Designing a minibinder against a HipA N-terminal subdomain 1 protein

The surface this binder covers has two parts: a helical patch rich in tryptophan and aliphatic side chains, and neighbouring loops with exposed backbone. It belongs to the target, a HipA N-terminal subdomain 1 domain-containing protein. All structures and binding outcomes here are computer predictions, not measurements.

Target sequence: MKNIFRTADVYVYNNFAGKLSETDEGYSFSYDKTYIKASNHPVSLTLPIREEPYKSKTLFSFFDGLIPEGWLLDIVSRNWKIDPKDRFALLLVACKDPIGNVSIREEKI

Starting binder, 89 residues: GIREKFVALAVKIFQLASHIYNYPDSEYVEMEVEKIREYIEKLRELKEKVKDEELREKIEEIRRYSEEFLKNPEGFEEFEDNFKRVLLN

Modelled complex:
């Protein structure tokens, strides 16, 4: 069993789309079953809708592309005291409100 | 705190402005412009709660540059330089 360190809820137009998890082997993304059954658009063309989880050793390119770069990354990392290598934490902070139609929120427990 | 909230709003405005500038034909542009207007108003409300004059000045500068961007998005390079100056200072 893989250890899950952190999990985030992924929304598209305020519709819950799935869960993105940081694990000891990398990252996992799973679409929500209700989201799949509703014939919604995928979060990215690189992550087509399917029931099986996606797994990757590095943050999926779609999500990584939402993280600020350059001087803005410096501002974010300094203001919230986040290691720039902690891509998961940066994603949570930078994408809490939607950019385009996607937002990333801390998992509700 | 208040300084973190100011920085968060400024970061959100910049991300949206950058997206509008790079994808001006996107179907999301009008929604993103509206979001920037909402954040400009939140900056105005935040400024009214701030007593520190230096921070009040920074908030007003970011509001003004944001409004200028909405009037002329082609001026994004100057907009970026101004945001960088205020936020890194």
């Amino acid at each position: 069993m893989k250890n899950i360190f952190r999990t985030a809820d992924v929304y598209v137009y305020n519709n819950f789309a799935g869960k993105l998890s940081e694990t000891d082997e990398g990252y996992s993304f799973s679409y929500d079953k209700t989201y799949i059954k509703a014939s919604n658009h995928p979060v990215s063309l690189t992550l087509p809708i399917r029931e099986e989880p996606y797994k990757s050793k590095t943050l999926f390119s779609f999500f990584d592309g939402l993280i600020p770069e350059g001087w803005l990354l410096d501002i974010v990392s300094r203001n919230w005291k986040i290691d720039p290598k902690d891509r998961f934490a940066l994603l949570l902070v930078a994408c809490k409100d939607p950019i385009g139609n996607v937002s990333i929120r801390e998992e509700k427990i | 705190g208040i300084r973190e909230k100011f920085v968060a709003l400024a970061v959100k405005i910049f991300q949206l402005a950058s997206h509008i500038y790079n994808y001006p034909d996107s179907e999301y542009v009008e929604m993103e412009v509206e979001k920037i207007r909402e954040y400009i108003e939140k900056l105005r409300e935040l400024k009214e709660k701030v007593k520190d004059e230096e921070l009040r000045e920074k908030i007003e500068e970011i509001r003004r540059y944001s409004e200028e961007f909405l009037k002329n998005p082609e001026g994004f390079e100057e907009f970026e330089d101004n945001f960088k100056r205020v936020l890194l200072n």

The binder's first helix lies across target Leu72, Val76 and Trp80, with binder Lys12 forming a salt bridge to target Asp97. Its second helix reaches target Tyr13 and Asn101, and its fourth gathers around target Trp71 and Ile75. Each variant is compared with its parent, the best design so far, and changed residues always belong to the binder.

Would you expect alanine in place of Val11, tyrosine in place of Phe14, aspartate in place of Glu27 and arginine in place of Lys84 to help? Result: no, they are predicted to hinder binding. Alanine hardly reaches target Leu72 and Val76, where valine rests, while the new tyrosine and arginine keep their predecessors' partners. Lost hydrophobic packing is a plausible cause, though no change is isolated.

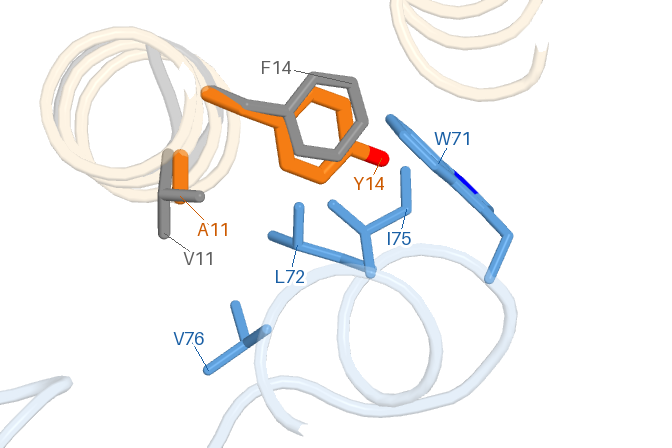
Tyrosine in place of Phe14 and alanine in place of Val11 near target Trp71, Leu72 and Val76, with old side chains gray, new ones orange and target residues blue. Only one of the repeated predictions is pictured each time, with dashes for its possible hydrogen bonds; the text goes by what most predictions agree on, which may be fewer bonds.

Does phenylalanine in place of Tyr28 strengthen, weaken or preserve binding? Result: preserves it, by this estimate, and the parent stays. The hydrogen bond to target Asn101 goes, but the ring lies against target Tyr13, Gly100 and Asn101, so the hydroxyl seems dispensable.

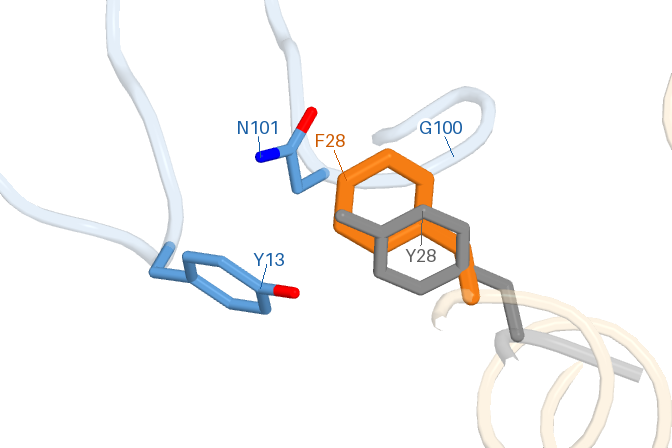
Phenylalanine in place of Tyr28, beside target Tyr13, Gly100 and Asn101.

If only improvements are kept, does glutamine in place of Glu27 qualify? Result: it doesn't; predicted binding is flat. This loop glutamate only grazes target Tyr13, and glutamine finds no lasting partner, so the charge appears to matter little here.

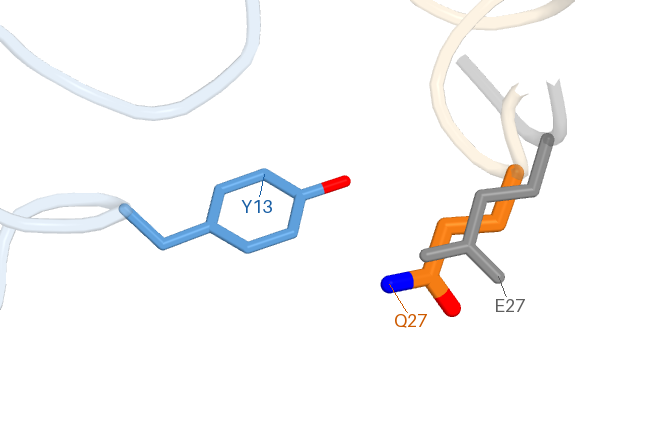
Glutamine in place of Glu27, near target Tyr13.

Should tyrosine in place of Leu87 help the binder engage? Result: no, it is expected to hinder engagement. Tyrosine still meets target Trp71 and Ile75, but binder Glu80 loses its hold on Trp71, and binder Lys12 loses its salt bridge. The larger ring may disturb the fourth helix's fit.

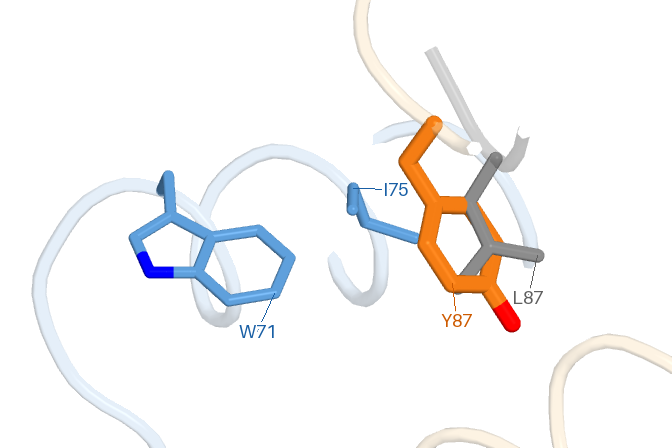
Tyrosine in place of Leu87, beside target Trp71 and Ile75.

What does arginine in place of Leu87 do to binding? Result: weakens it greatly, by this estimate. Arginine gives up leucine's contacts with target Trp71 and Ile75, and binder Glu80 loses its hydrogen bond. A charged side chain probably suits this greasy patch poorly.

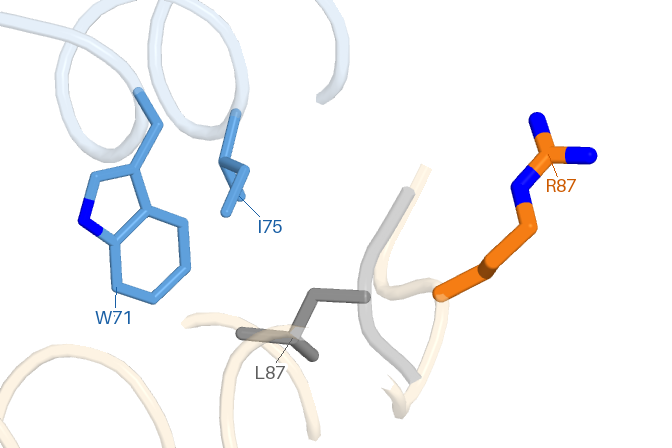
Arginine in place of Leu87, with target Trp71 and Ile75.

Do asparagine in place of Glu4, serine in place of Met31, and leucine in place of both Glu80 and Lys84 make the cut? Result: they don't; predicted binding falls sharply. In the parent, Glu80 and Lys84 both touch target Trp71, and leucine cannot replace glutamate's hydrogen bond. The variant cannot be placed reliably on the target, however, so the cause remains open.

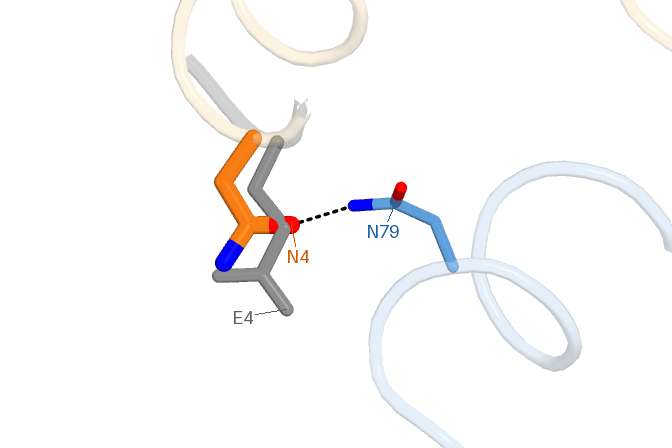
Asparagine in place of Glu4, near target Asn79.

Would tyrosine in place of both Val11 and Leu87, histidine in place of Tyr39 and phenylalanine in place of Lys84 help? Result: no, they are predicted to hinder binding severely. Three positions facing the target's helical patch acquire bulky rings. Crowding is a reasonable guess, but there is no trustworthy arrangement to check it against.

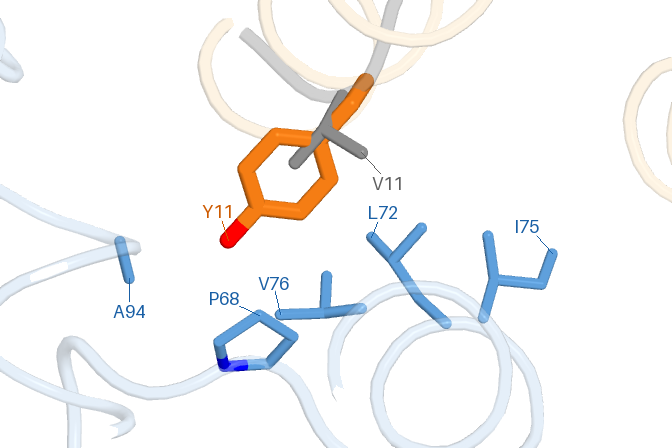
Tyrosine in place of Val11, among target Leu72, Ile75 and Val76.

How does binding fare with tryptophan in place of both Ala8 and Lys84, histidine in place of Lys12 and isoleucine in place of Leu16? Result: it is far weaker, by this estimate. The changes add bulk beside target Trp80 and Trp71 and remove the lysine paired with target Asp97. The binder's position becomes uncertain, so contacts cannot assign the blame.

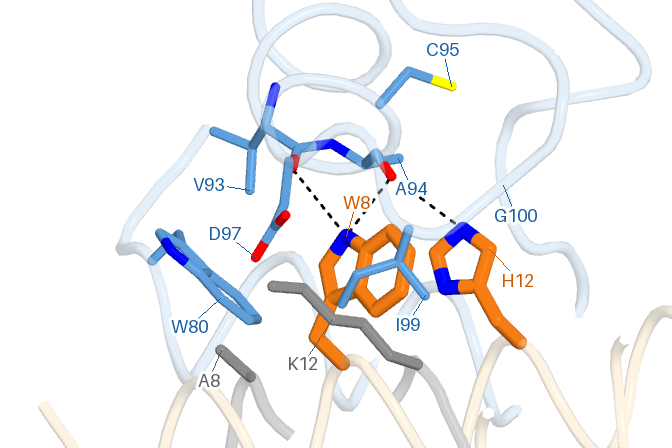
Tryptophan in place of Ala8 and histidine in place of Lys12, near target Trp80 and Asp97.

Do tyrosine in place of Ala8 and methionine in place of Phe14 qualify as an improvement? Result: they don't; computed binding is about level. Tyrosine keeps the contact with target Trp80 and adds hydrogen bonds to target Asp97, while methionine covers target Trp71 and Leu72 as phenylalanine does. Binder Lys12 trades its salt bridge for backbone hydrogen bonds, so gains and losses may cancel.

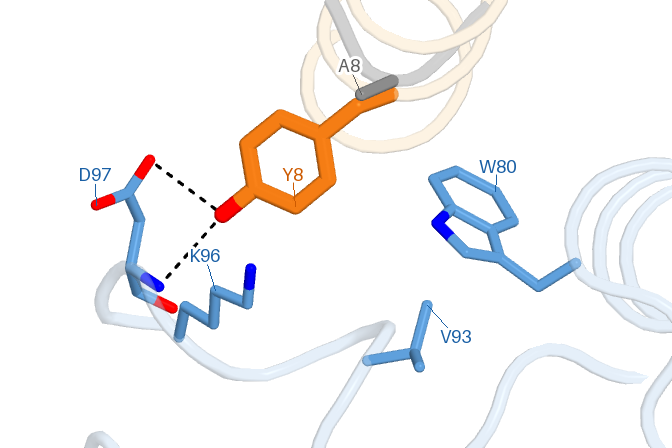
Tyrosine in place of Ala8, beside target Trp80 and Asp97.

Would you expect proline in place of Tyr39 and glycine in place of Leu87 to help? Result: no, predicted engagement is much poorer. Glycine has no side chain to offer target Trp71 and Ile75, the binder shifts, and its Tyr28 loses contact with target Tyr13. Both new residues also tend to destabilize helices, so either could contribute.

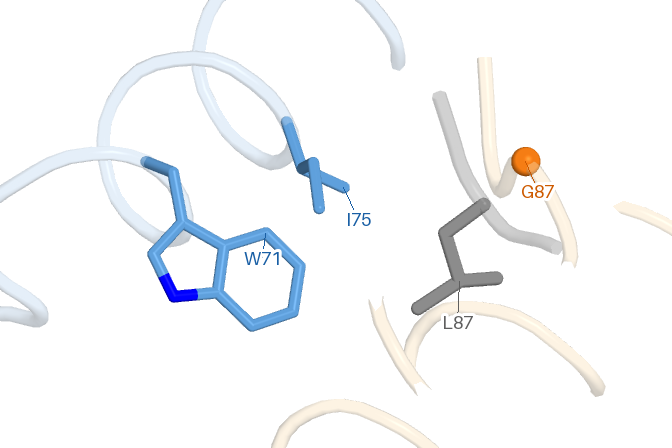
Glycine in place of Leu87, with target Trp71 and Ile75.

Do glutamate in place of Lys84 and methionine in place of Leu88 strengthen, weaken or preserve binding? Result: they strengthen it, by this estimate, and this variant becomes the parent. Position 84 stays against target Trp71. Where leucine touches only target Ile75, the longer, flexible methionine reaches Trp71 too. That may explain the gain, though neither change is tested alone.

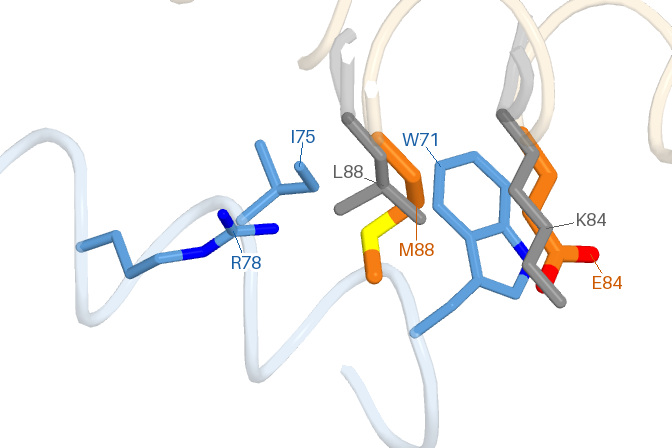
Methionine in place of Leu88 and glutamate in place of Lys84, near target Trp71, Ile75 and Arg78.

Do arginine in place of both Gln15 and Met31, tyrosine in place of Leu16 and phenylalanine in place of Tyr28 earn a place? Result: they do; predicted binding rises, and all four carry forward. Arg15 keeps glutamine's hydrogen bond to the backbone of target Ala94 and adds one to that of target Leu66. Tyr16 and Arg31 turn glancing contacts into hydrogen bonds with the target backbone at Pro98 and Gly100, respectively. These bonds seem a likelier cause than Phe28, which is neutral alone in the starting design.

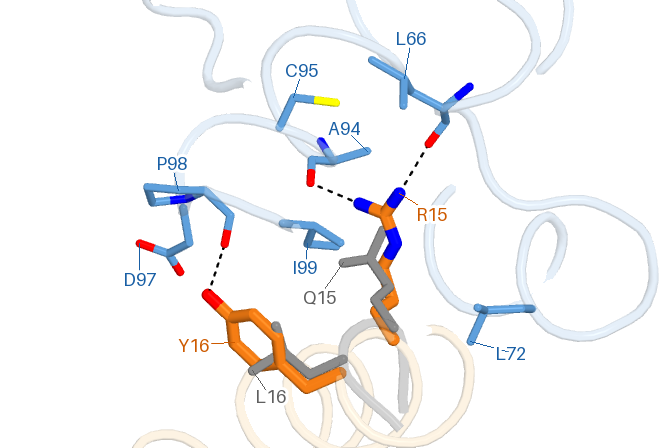
Arginine in place of Gln15 and tyrosine in place of Leu16, near target Leu66, Ala94, Pro98 and Ile99.

Should glutamate in place of Arg3 help? Result: no, modelled engagement seems unaffected, and the parent stays. Arginine has no regular partner and glutamate merely brushes target Asn79, so this position is probably too peripheral for charge reversal to matter.

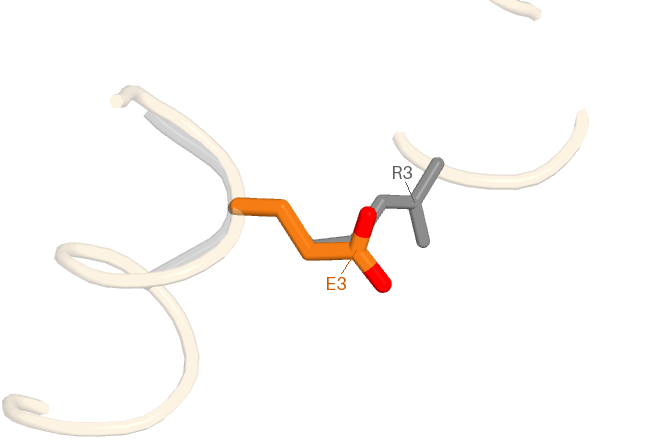
Glutamate in place of Arg3, with no target residue close enough to draw.

What is the best estimate for asparagine in place of Glu32? Result: predicted binding strengthens, making this the new parent. The residue's hydrogen bond moves along the target backbone from Gly100 to Ile99, and binder Arg31 gains backbone bonds to target Pro98 and Ile99. A shorter, neutral neighbour may free the arginine to settle against the loop.

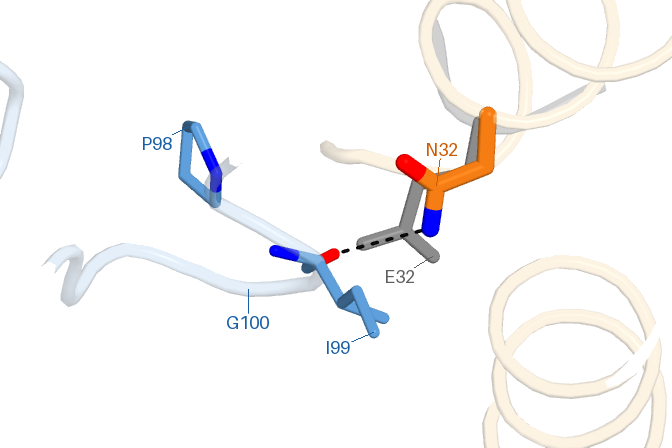
Asparagine in place of Glu32, beside target Pro98, Ile99 and Gly100.

Is tyrosine in place of Arg31 worth keeping? Result: it isn't; predicted binding goes down. Arginine bonds to the backbone of target Pro98, Ile99 and Gly100, whereas tyrosine only skims Pro98. One hydroxyl on a rigid ring apparently cannot replace arginine's spread of hydrogen bond donors.

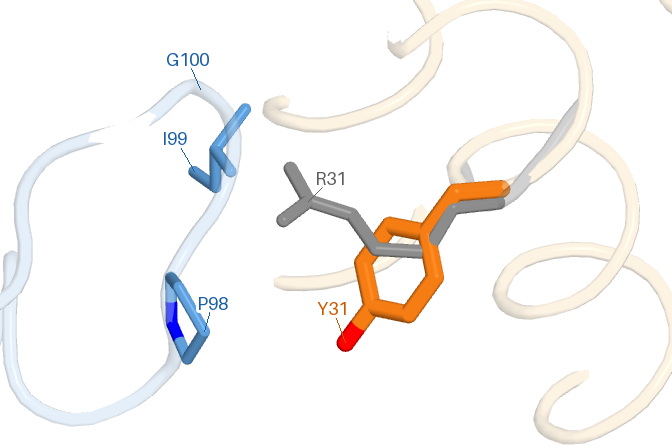
Tyrosine in place of Arg31, beside target Pro98, Ile99 and Gly100.

Would aspartate in place of Glu27 and phenylalanine in place of Leu87 help? Result: no, they are expected to hinder engagement greatly. In this parent Glu27 hydrogen-bonds to target Tyr13, a contact the shorter aspartate loses. Phenylalanine keeps target Ile75 but not Trp71, and binder Met88 comes away from Ile75. Either site could account for the drop.

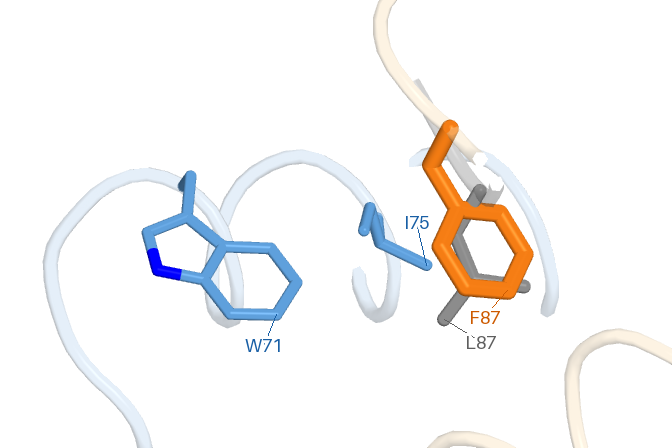
Phenylalanine in place of Leu87, with target Trp71 and Ile75.

Is binding stronger, weaker or unchanged with arginine in place of Glu27 and lysine in place of Glu80? Result: weaker, by this estimate. Arginine maintains the contacts with target Tyr13, but lysine scarcely meets target Trp71. Unlike glutamate, it cannot accept a hydrogen bond from the tryptophan ring, making it the likelier, though unproven, cause.

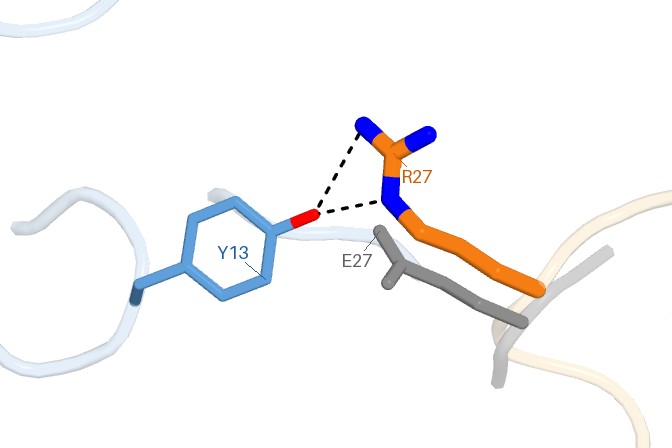
Arginine in place of Glu27, beside target Tyr13.

Does histidine in place of Arg15 qualify as an improvement? Result: it doesn't; predicted binding drops steeply. Arginine bonds to the backbone of target Leu66 and Ala94 and lies along target Pro68, Leu72 and Ile99. Histidine retains only Ile99, and binder Tyr16 and Arg31 lose loop contacts too. It is probably too short to span the site.

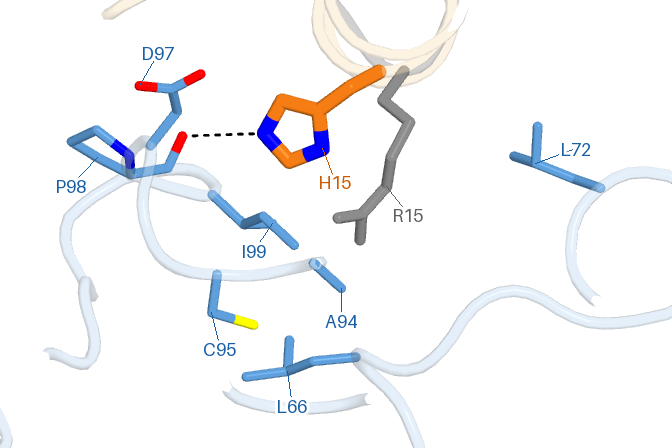
Histidine in place of Arg15, among target Leu66, Leu72, Ala94 and Ile99.

The best design overall is the variant that introduces Asn32, which also carries Arg15, Tyr16, Phe28, Arg31, Glu84 and Met88. It is predicted to bind far better than the start, with a confidently modelled interface.

Final sequence: GIREKFVALAVKIFRYASHIYNYPDSEFVERNVEKIREYIEKLRELKEKVKDEELREKIEEIRRYSEEFLKNPEGFEEFEDNFERVLMN

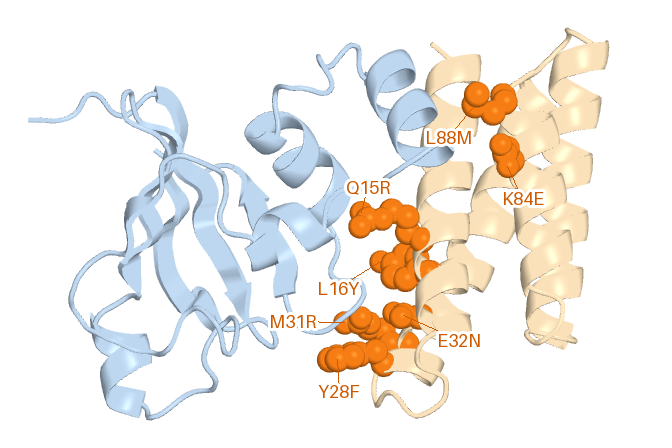
The final complex, with the target pale blue, the binder pale orange and side chains that differ from the start as orange spheres.

On the target's helical patch, the predictions favor hydrophobic side chains of moderate size. Binder Leu87 and Met88 cover target Trp71 and Ile75, binder Val11 and Phe14 cover target Leu72, and binder Glu80 supplies a hydrogen bond acceptor for Trp71. The evidence is clearest for Leu87, since every variant replacing it fares worse.

Along the target's exposed backbone, they favor hydrogen bond donors: long arginines at binder positions 15 and 31, a small neutral amide at 32, and perhaps tyrosine at 16. They argue against swapping either arginine for a ring, or putting charge or aromatic bulk at 87. Less certainly, because those changes come in groups, they also discourage resizing Val11 or giving up Glu80.